The target is a YqcI/YcgG family protein from Bartonella, and the sequence used here may be just one domain of it. The binding site combines an exposed strand with nearby helices and loops.

Target sequence: MIIIRALERTHLLLHLKSLHPYKVSKFIERNFWSILKDLRALDDREWPKHIPKNMDDPLWEFCFHGEPMFIVCNTPSHINRISRKSSTFMLTFQPRWVFSDLLDTEQKAKNAFSTVRKRLEPFDIITKSPFLGKYGDPKNREWMQYFLQDNNIESPPCPYHIMERNND

Starting design, a 77-residue minibinder: DIYIPEFKNKKGKIILVQIQLNDPSQTKKAPESAKKDDPDGDYRVVIYREDDDGNITEVTSSVDEKDIAEFILSNLS

The target's strand runs from Met90 to Pro95, with Thr88 and Phe89 just before it and Trp97 and Val98 just after. Beside it lie a helical face, from Asn31 to Leu42, and a loop carrying Phe64 and His65. The starting binder pairs its first strand with the target's strand and lays its helix against the helical face and loop.

All structures and outcomes here are computed, and no experiment backs them. Each round changes the binder and compares it with the reference, the best design up to that point.

## Round 1: position 70

Does Glu70→Lys confer improved recognition of the target?

Result: Yes, predicted recognition improves, and this design becomes the reference. Glu70, on the binder's helix, has no steady contact, and lysine only grazes target Leu42. The pose shifts, however. Binder Glu6 gains a salt bridge to target Arg45, and binder Phe7 leaves target Leu102 for His65 and Met69, while binder Asn9 loses target Trp97. Positive charge may suit the neighbourhood of target Asp38 and Asp43, but no direct pairing shows this.

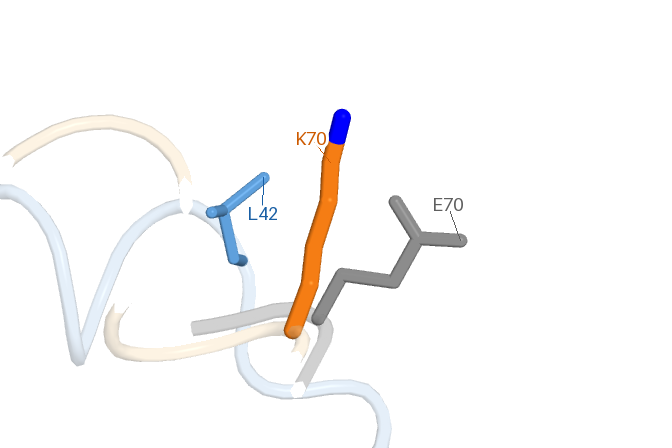
Glu70→Lys beside target Leu42, with the old side chain in gray, the new one in orange and the target in blue. Here and below, any dashes link polar atoms that lie close in one sampled model; only those that persist from model to model count as bonds in the text.

## Round 2: positions 15, 16, 19 and 43

Does Ile15→Val/Leu16→Ile/Ile19→Tyr/Tyr43→Gln leave binding unchanged?

Result: No, predicted binding drops sharply, and the variant cannot be placed with confidence. In the reference, Ile15 rests on target Trp97, and Leu16 on Thr92 and Gln94. Binder Ile19 shares backbone hydrogen bonding with target Leu91 and packs against Leu91 and Phe93, while Tyr43, on the binder's second strand, meets target Ile35 and Phe89. Tyrosine may crowd position 19, and glutamine gives up an aromatic ring, but no single change can be blamed.

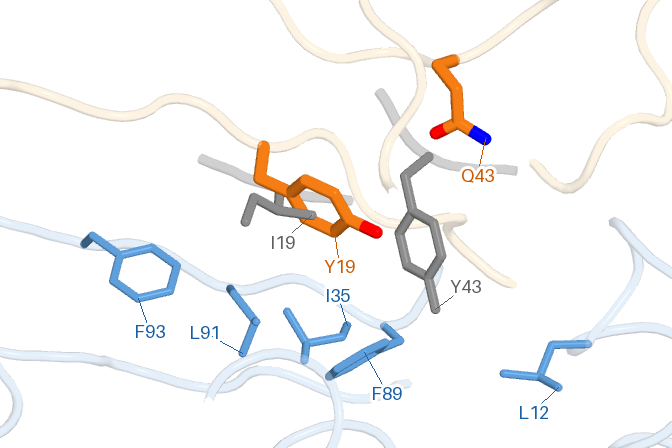
Ile19→Tyr and Tyr43→Gln, overlaid on the reference pose near target Ile35, Phe89, Leu91 and Phe93.

## Round 3: positions 1, 15, 16 and 72

True or false: Asp1→Asn/Ile15→Tyr/Leu16→His/Ile72→Trp makes this a weaker binder of the target.

Result: True, it is predicted to be far weaker, with no reliable pose. Asp1 has no lasting contact to lose. The other changes put rings where aliphatic side chains meet the target: at 15 against Trp97, at 16 against Thr92 and Gln94, and at 72, on the binder's helix, against Phe64. The added bulk may not fit, though these effects cannot be separated.

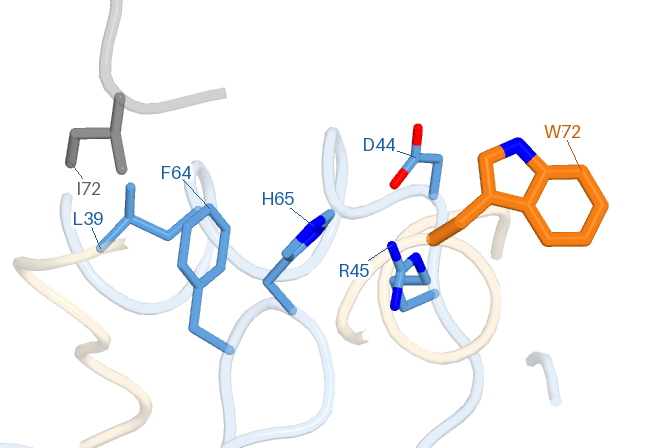
Ile72→Trp, overlaid on the reference pose near target Leu39, Phe64 and His65.

## Round 4: position 65

Does Glu65→Arg improve complementarity at the interface?

Result: Yes, predicted binding improves greatly, and this design becomes the reference. Glu65, on the binder's helix, packs against target Ile35 but holds its negative charge close to target Asp38. Arginine keeps the packing, forms a salt bridge with Asp38 and hydrogen bonds to target Asn31 and Ser34. Turning repulsion into attraction probably explains much of the gain.

Binder Tyr43 also gains a hydrogen bond to target Asn31. The variant comes out ahead despite losing binder Glu6's salt bridge, Phe7's contact with target Met69 and Ile19's with target Phe93.

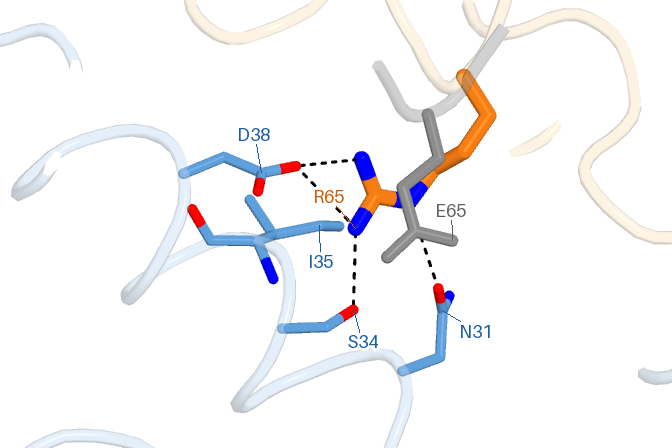
Glu65→Arg among target Asn31, Ser34, Ile35 and Asp38.

## Round 5: position 14

Does Ile14→Val make this a better binder?

Result: No, it is predicted to be about the same, so the reference stays. In the loop before the binder's first strand, both side chains merely brush target Pro95 and Trp97. Trimming one carbon apparently costs little where so little is buried.

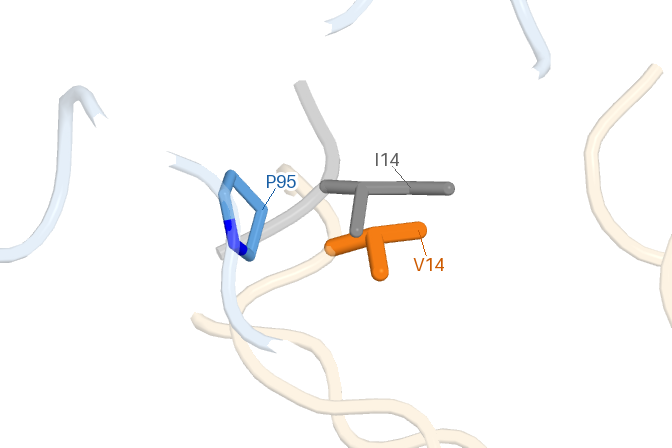
Ile14→Val next to target Pro95.

## Round 6: position 23

Does Asp23→Thr confer improved recognition of the target?

Result: No, predicted recognition worsens, and the change is dropped. Both residues make only glancing contact with target Thr88 from the loop after the binder's first strand. The pose shifts and a negative charge disappears, but the contacts do not explain the decline.

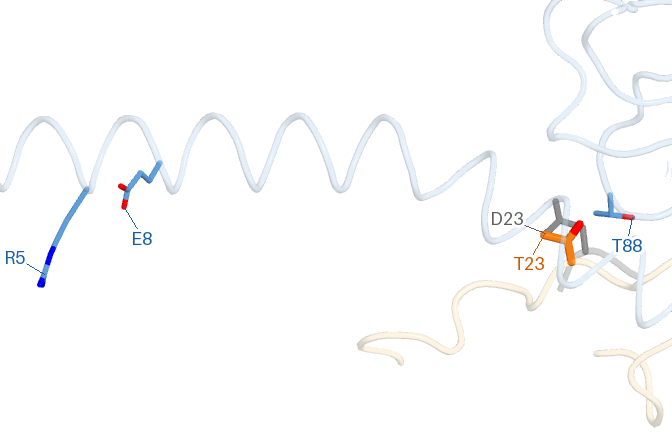
Asp23→Thr near target Arg5, Glu8 and Thr88.

## Round 7: positions 1, 16, 20 and 21

Does Asp1→Gly/Leu16→Glu/Gln20→Arg/Leu21→Lys leave binding unchanged?

Result: No, predicted binding goes up, and all four changes pass into the new reference. Position 1 still has no steady contact. On the binder's strand, Glu16 keeps leucine's packing against target Thr92 and Gln94 and adds a hydrogen bond to Gln94. Arg20, like glutamine, hydrogen bonds to target Thr88 and lies against Met90. Lys21 preserves the backbone bonds to target Thr88 and Phe89.

The pose shifts, and binder Gln18 loses its hydrogen bond to target Thr92. Long polar side chains plausibly suit this partly polar surface, since their stems can pack while their tips bond or face water. The credit belongs to the set as a whole.

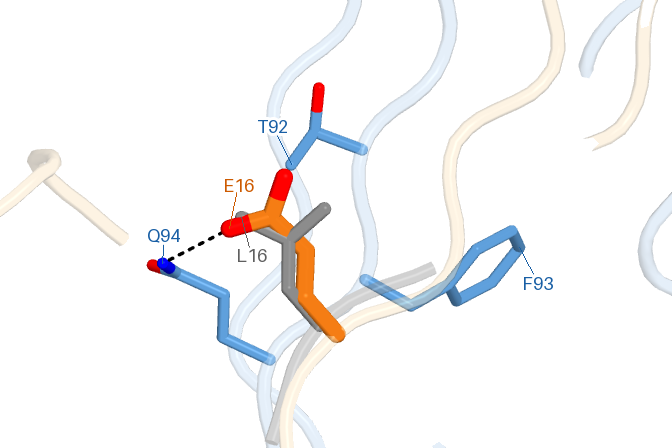
Leu16→Glu beside target Thr92, Phe93 and Gln94.

## Round 8: position 2

True or false: Ile2→Tyr makes this a weaker binder of the target.

Result: False, its predicted binding hardly moves, and the reference stays. Neither residue makes steady contact from the binder's N-terminal loop. Binder Arg20 loses its hydrogen bond to target Thr88, which suggests that this bond is not decisive.

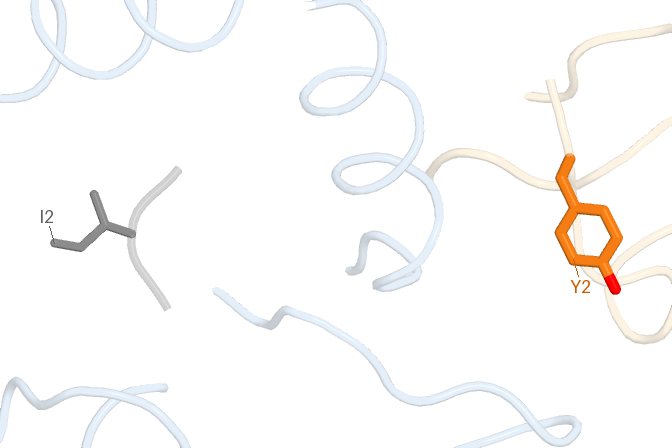
Ile2→Tyr, with the old binder overlaid on the new pose and no target residue close enough to draw.

## Round 9: position 8

Does Lys8→Glu improve complementarity at the interface?

Result: No, predicted binding is essentially unchanged, and Lys8 is kept. This loop position has no consistent target partner with either charge. A charge reversal probably needs a nearby partner to matter much.

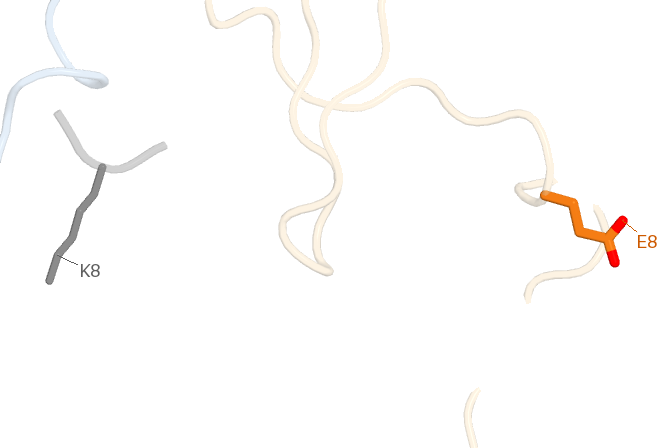
Lys8→Glu, with the old binder overlaid on the new pose and no target residue within drawing range.

## Round 10: position 65

Does Arg65→Val make this a better binder?

Result: No, it is predicted to be a much worse one, so Arg65 stays. Valine only skims target Ile35 and Asp38, losing the salt bridge and the hydrogen bonds to Asn31 and Ser34. As the pose shifts, binder Ala69 moves from target Asp38 to Leu42, and binder Ile72 loses target Leu39. New packing of binder Ile19 on target Phe93 and binder Lys21 on target Phe89 does not compensate.

Glutamate and valine both fare far worse than arginine here. Avoiding repulsion therefore seems insufficient: the site appears to reward reach, positive charge and hydrogen bond donors.

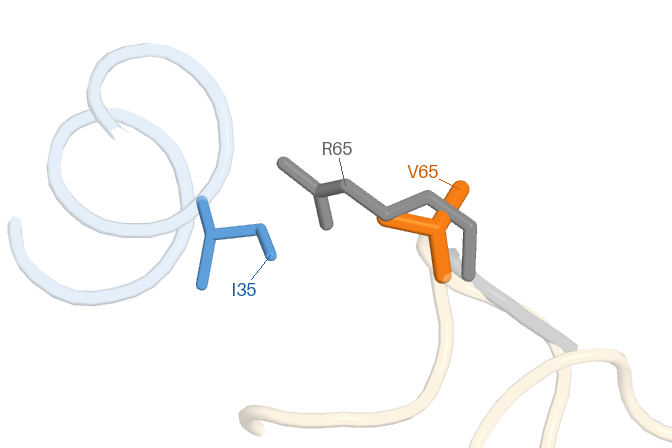
Arg65→Val near target Ile35, with the old binder overlaid on the new pose.

## Round 11: positions 9, 23, 73 and 76

Does Asn9→Phe/Asp23→Gln/Leu73→Trp/Leu76→His confer improved recognition of the target?

Result: No, predicted recognition worsens greatly, and the set is discarded. Position 9 remains without steady contact, while Gln23 sits more closely against target Thr88. On the binder's helix, Trp73 keeps leucine's contacts with target Leu42 and Asp43 and extends to Asp44 and Phe64. Binder His76 hydrogen bonds to target His65 but gives up leucine's packing on Phe64.

The pose shifts, costing binder Arg20 its bond to target Thr88 and binder Arg65 its bond to the backbone of target Ser34. Extra contact at one end of the helix may unseat the other, although no change is isolated.

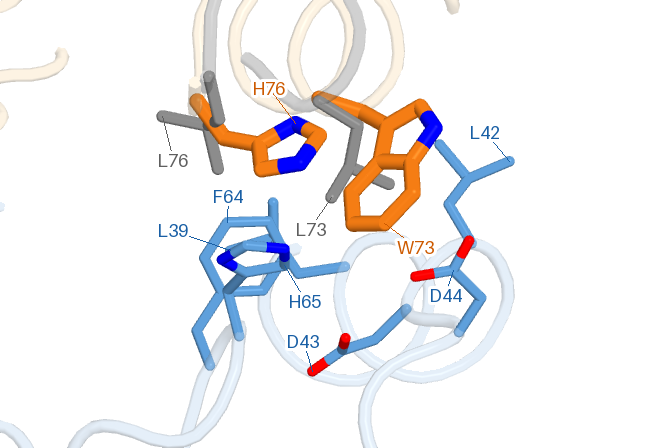
Leu73→Trp and Leu76→His near target Leu42, Asp43, Asp44, Phe64 and His65.

## Round 12: position 4

Does Ile4→Phe leave binding unchanged?

Result: Yes, predicted binding is about the same, and the reference stays. Neither side chain settles against the target from this loop, so the ring apparently finds nothing useful to cover.

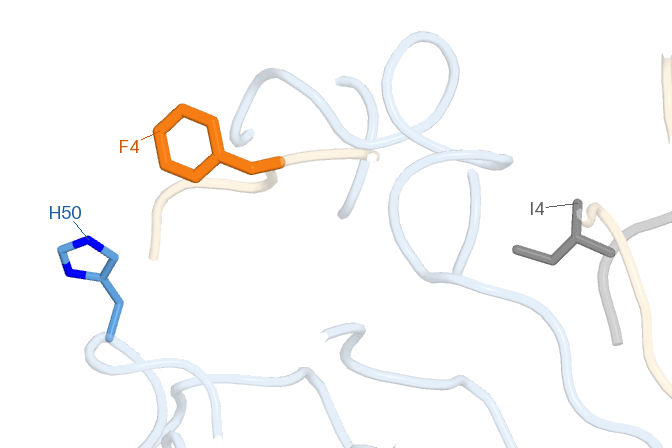
Ile4→Phe near target His50, with the old binder overlaid on the new pose.

## Round 13: positions 14, 16, 70 and 77

True or false: Ile14→Glu/Glu16→Ile/Lys70→Arg/Ser77→Lys makes this a weaker binder of the target.

Result: True, it is predicted to be much weaker, and the reference stays. Glu14 presses against target Trp97 and Val98, where isoleucine made only light contact nearby, and binder Ile15 loses Trp97 as the pose shifts. Ile16 still touches target Gln94 but loses the hydrogen bond and the packing on Thr92. Arg70, like lysine, just grazes target Leu42, and Lys77 adds only a faint contact with target Arg45.

Placing a charge on a hydrophobic patch and loosening the strand's contacts are both plausible costs, but neither is tested alone.

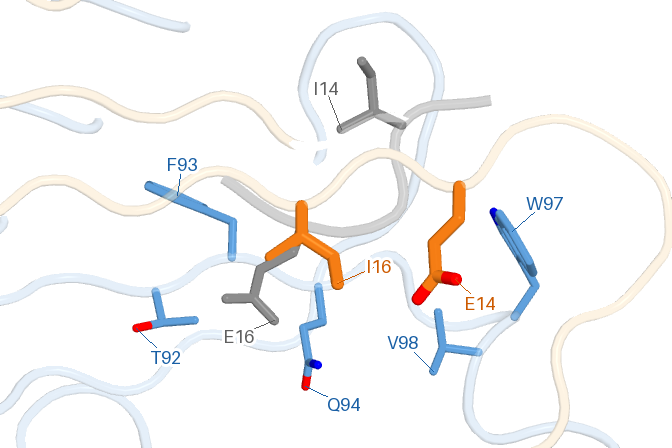
Glu16→Ile and Ile14→Glu beside target Thr92, Gln94, Trp97 and Val98.

## Round 14: positions 13, 16, 19 and 20

Does Lys13→Met/Glu16→Asp/Ile19→Val/Arg20→Val improve complementarity at the interface?

Result: No, predicted binding worsens sharply, with no dependable pose, and the set is dropped. In the reference, Lys13 lies against target Trp97, Glu16 bonds to Gln94, Ile19 packs on Leu91, and Arg20 meets Thr88 and Met90. All three changes on the binder's strand shorten a side chain, so lost reach is a reasonable guess, though individual effects are unknown.

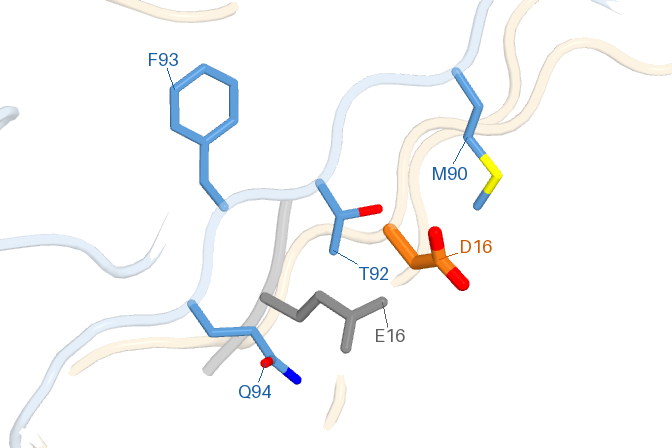
Glu16→Asp, overlaid on the reference pose near target Met90, Thr92, Phe93 and Gln94.

## Round 15: position 43

Does Tyr43→Ala make this a better binder?

Result: No, it is predicted to be far worse and finds no convincing placement, so Tyr43 stays. Binder Tyr43 packs against target Phe89 and hydrogen bonds to target Asn31, linking the two sides of the site. Alanine has neither the ring nor the hydroxyl. This single change suggests that tyrosine anchors the interface, though it may also support the binder's fold.

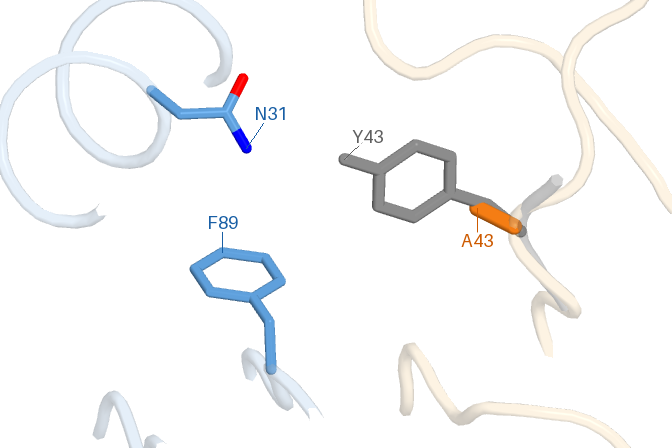
Tyr43→Ala, overlaid on the reference pose near target Asn31 and Phe89.

## What this target wants

The best design is the one from round 7, carrying Asp1→Gly/Leu16→Glu/Gln20→Arg/Leu21→Lys/Glu65→Arg/Glu70→Lys. It is predicted to bind far better than the start, with a confidently modelled interface.

Final sequence: GIYIPEFKNKKGKIIEVQIRKNDPSQTKKAPESAKKDDPDGDYRVVIYREDDDGNITEVTSSVDRKDIAKFILSNLS

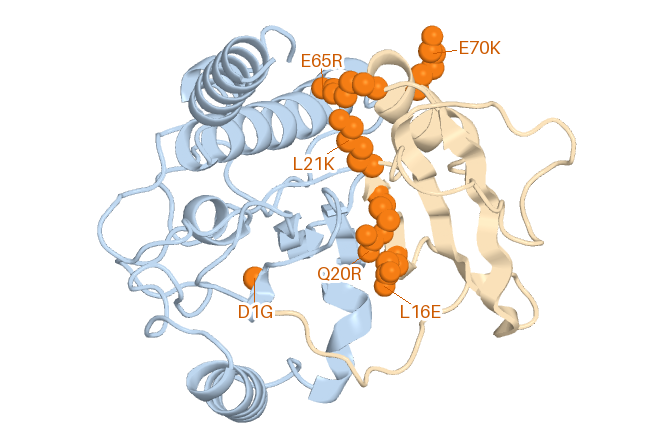
The final complex, with the target in pale blue, the binder in pale orange and side chains that differ from the start as orange spheres.

The predictions most clearly favor arginine at binder position 65, facing target Asn31, Ser34, Ile35 and Asp38, and tyrosine at 43, reaching target Asn31 and Phe89. They also favor lysine over glutamate at 70, for less obvious reasons.

Other preferences are less certain, because they rest on grouped changes or modelled contacts. Binder positions 17, 19 and 21 pair their backbones with target Phe93, Leu91 and Phe89. Around them, the best design places isoleucines at 15 and 19, on target Trp97 and Leu91, and long polar side chains at 16 and 20, toward target Gln94 and Thr88. Aliphatic Ile68, Ala69, Ile72, Leu73 and Leu76 of the binder cover target Ile35, Leu39, Leu42 and Phe64.

The predictions argue against an acidic or short side chain at binder position 65, alanine at 43 and threonine at 23. More tentatively, they discourage shortening the strand's contact residues or forcing large rings into occupied space. The changes tried at 2, 4 and 8, and valine at 14, make little computed difference.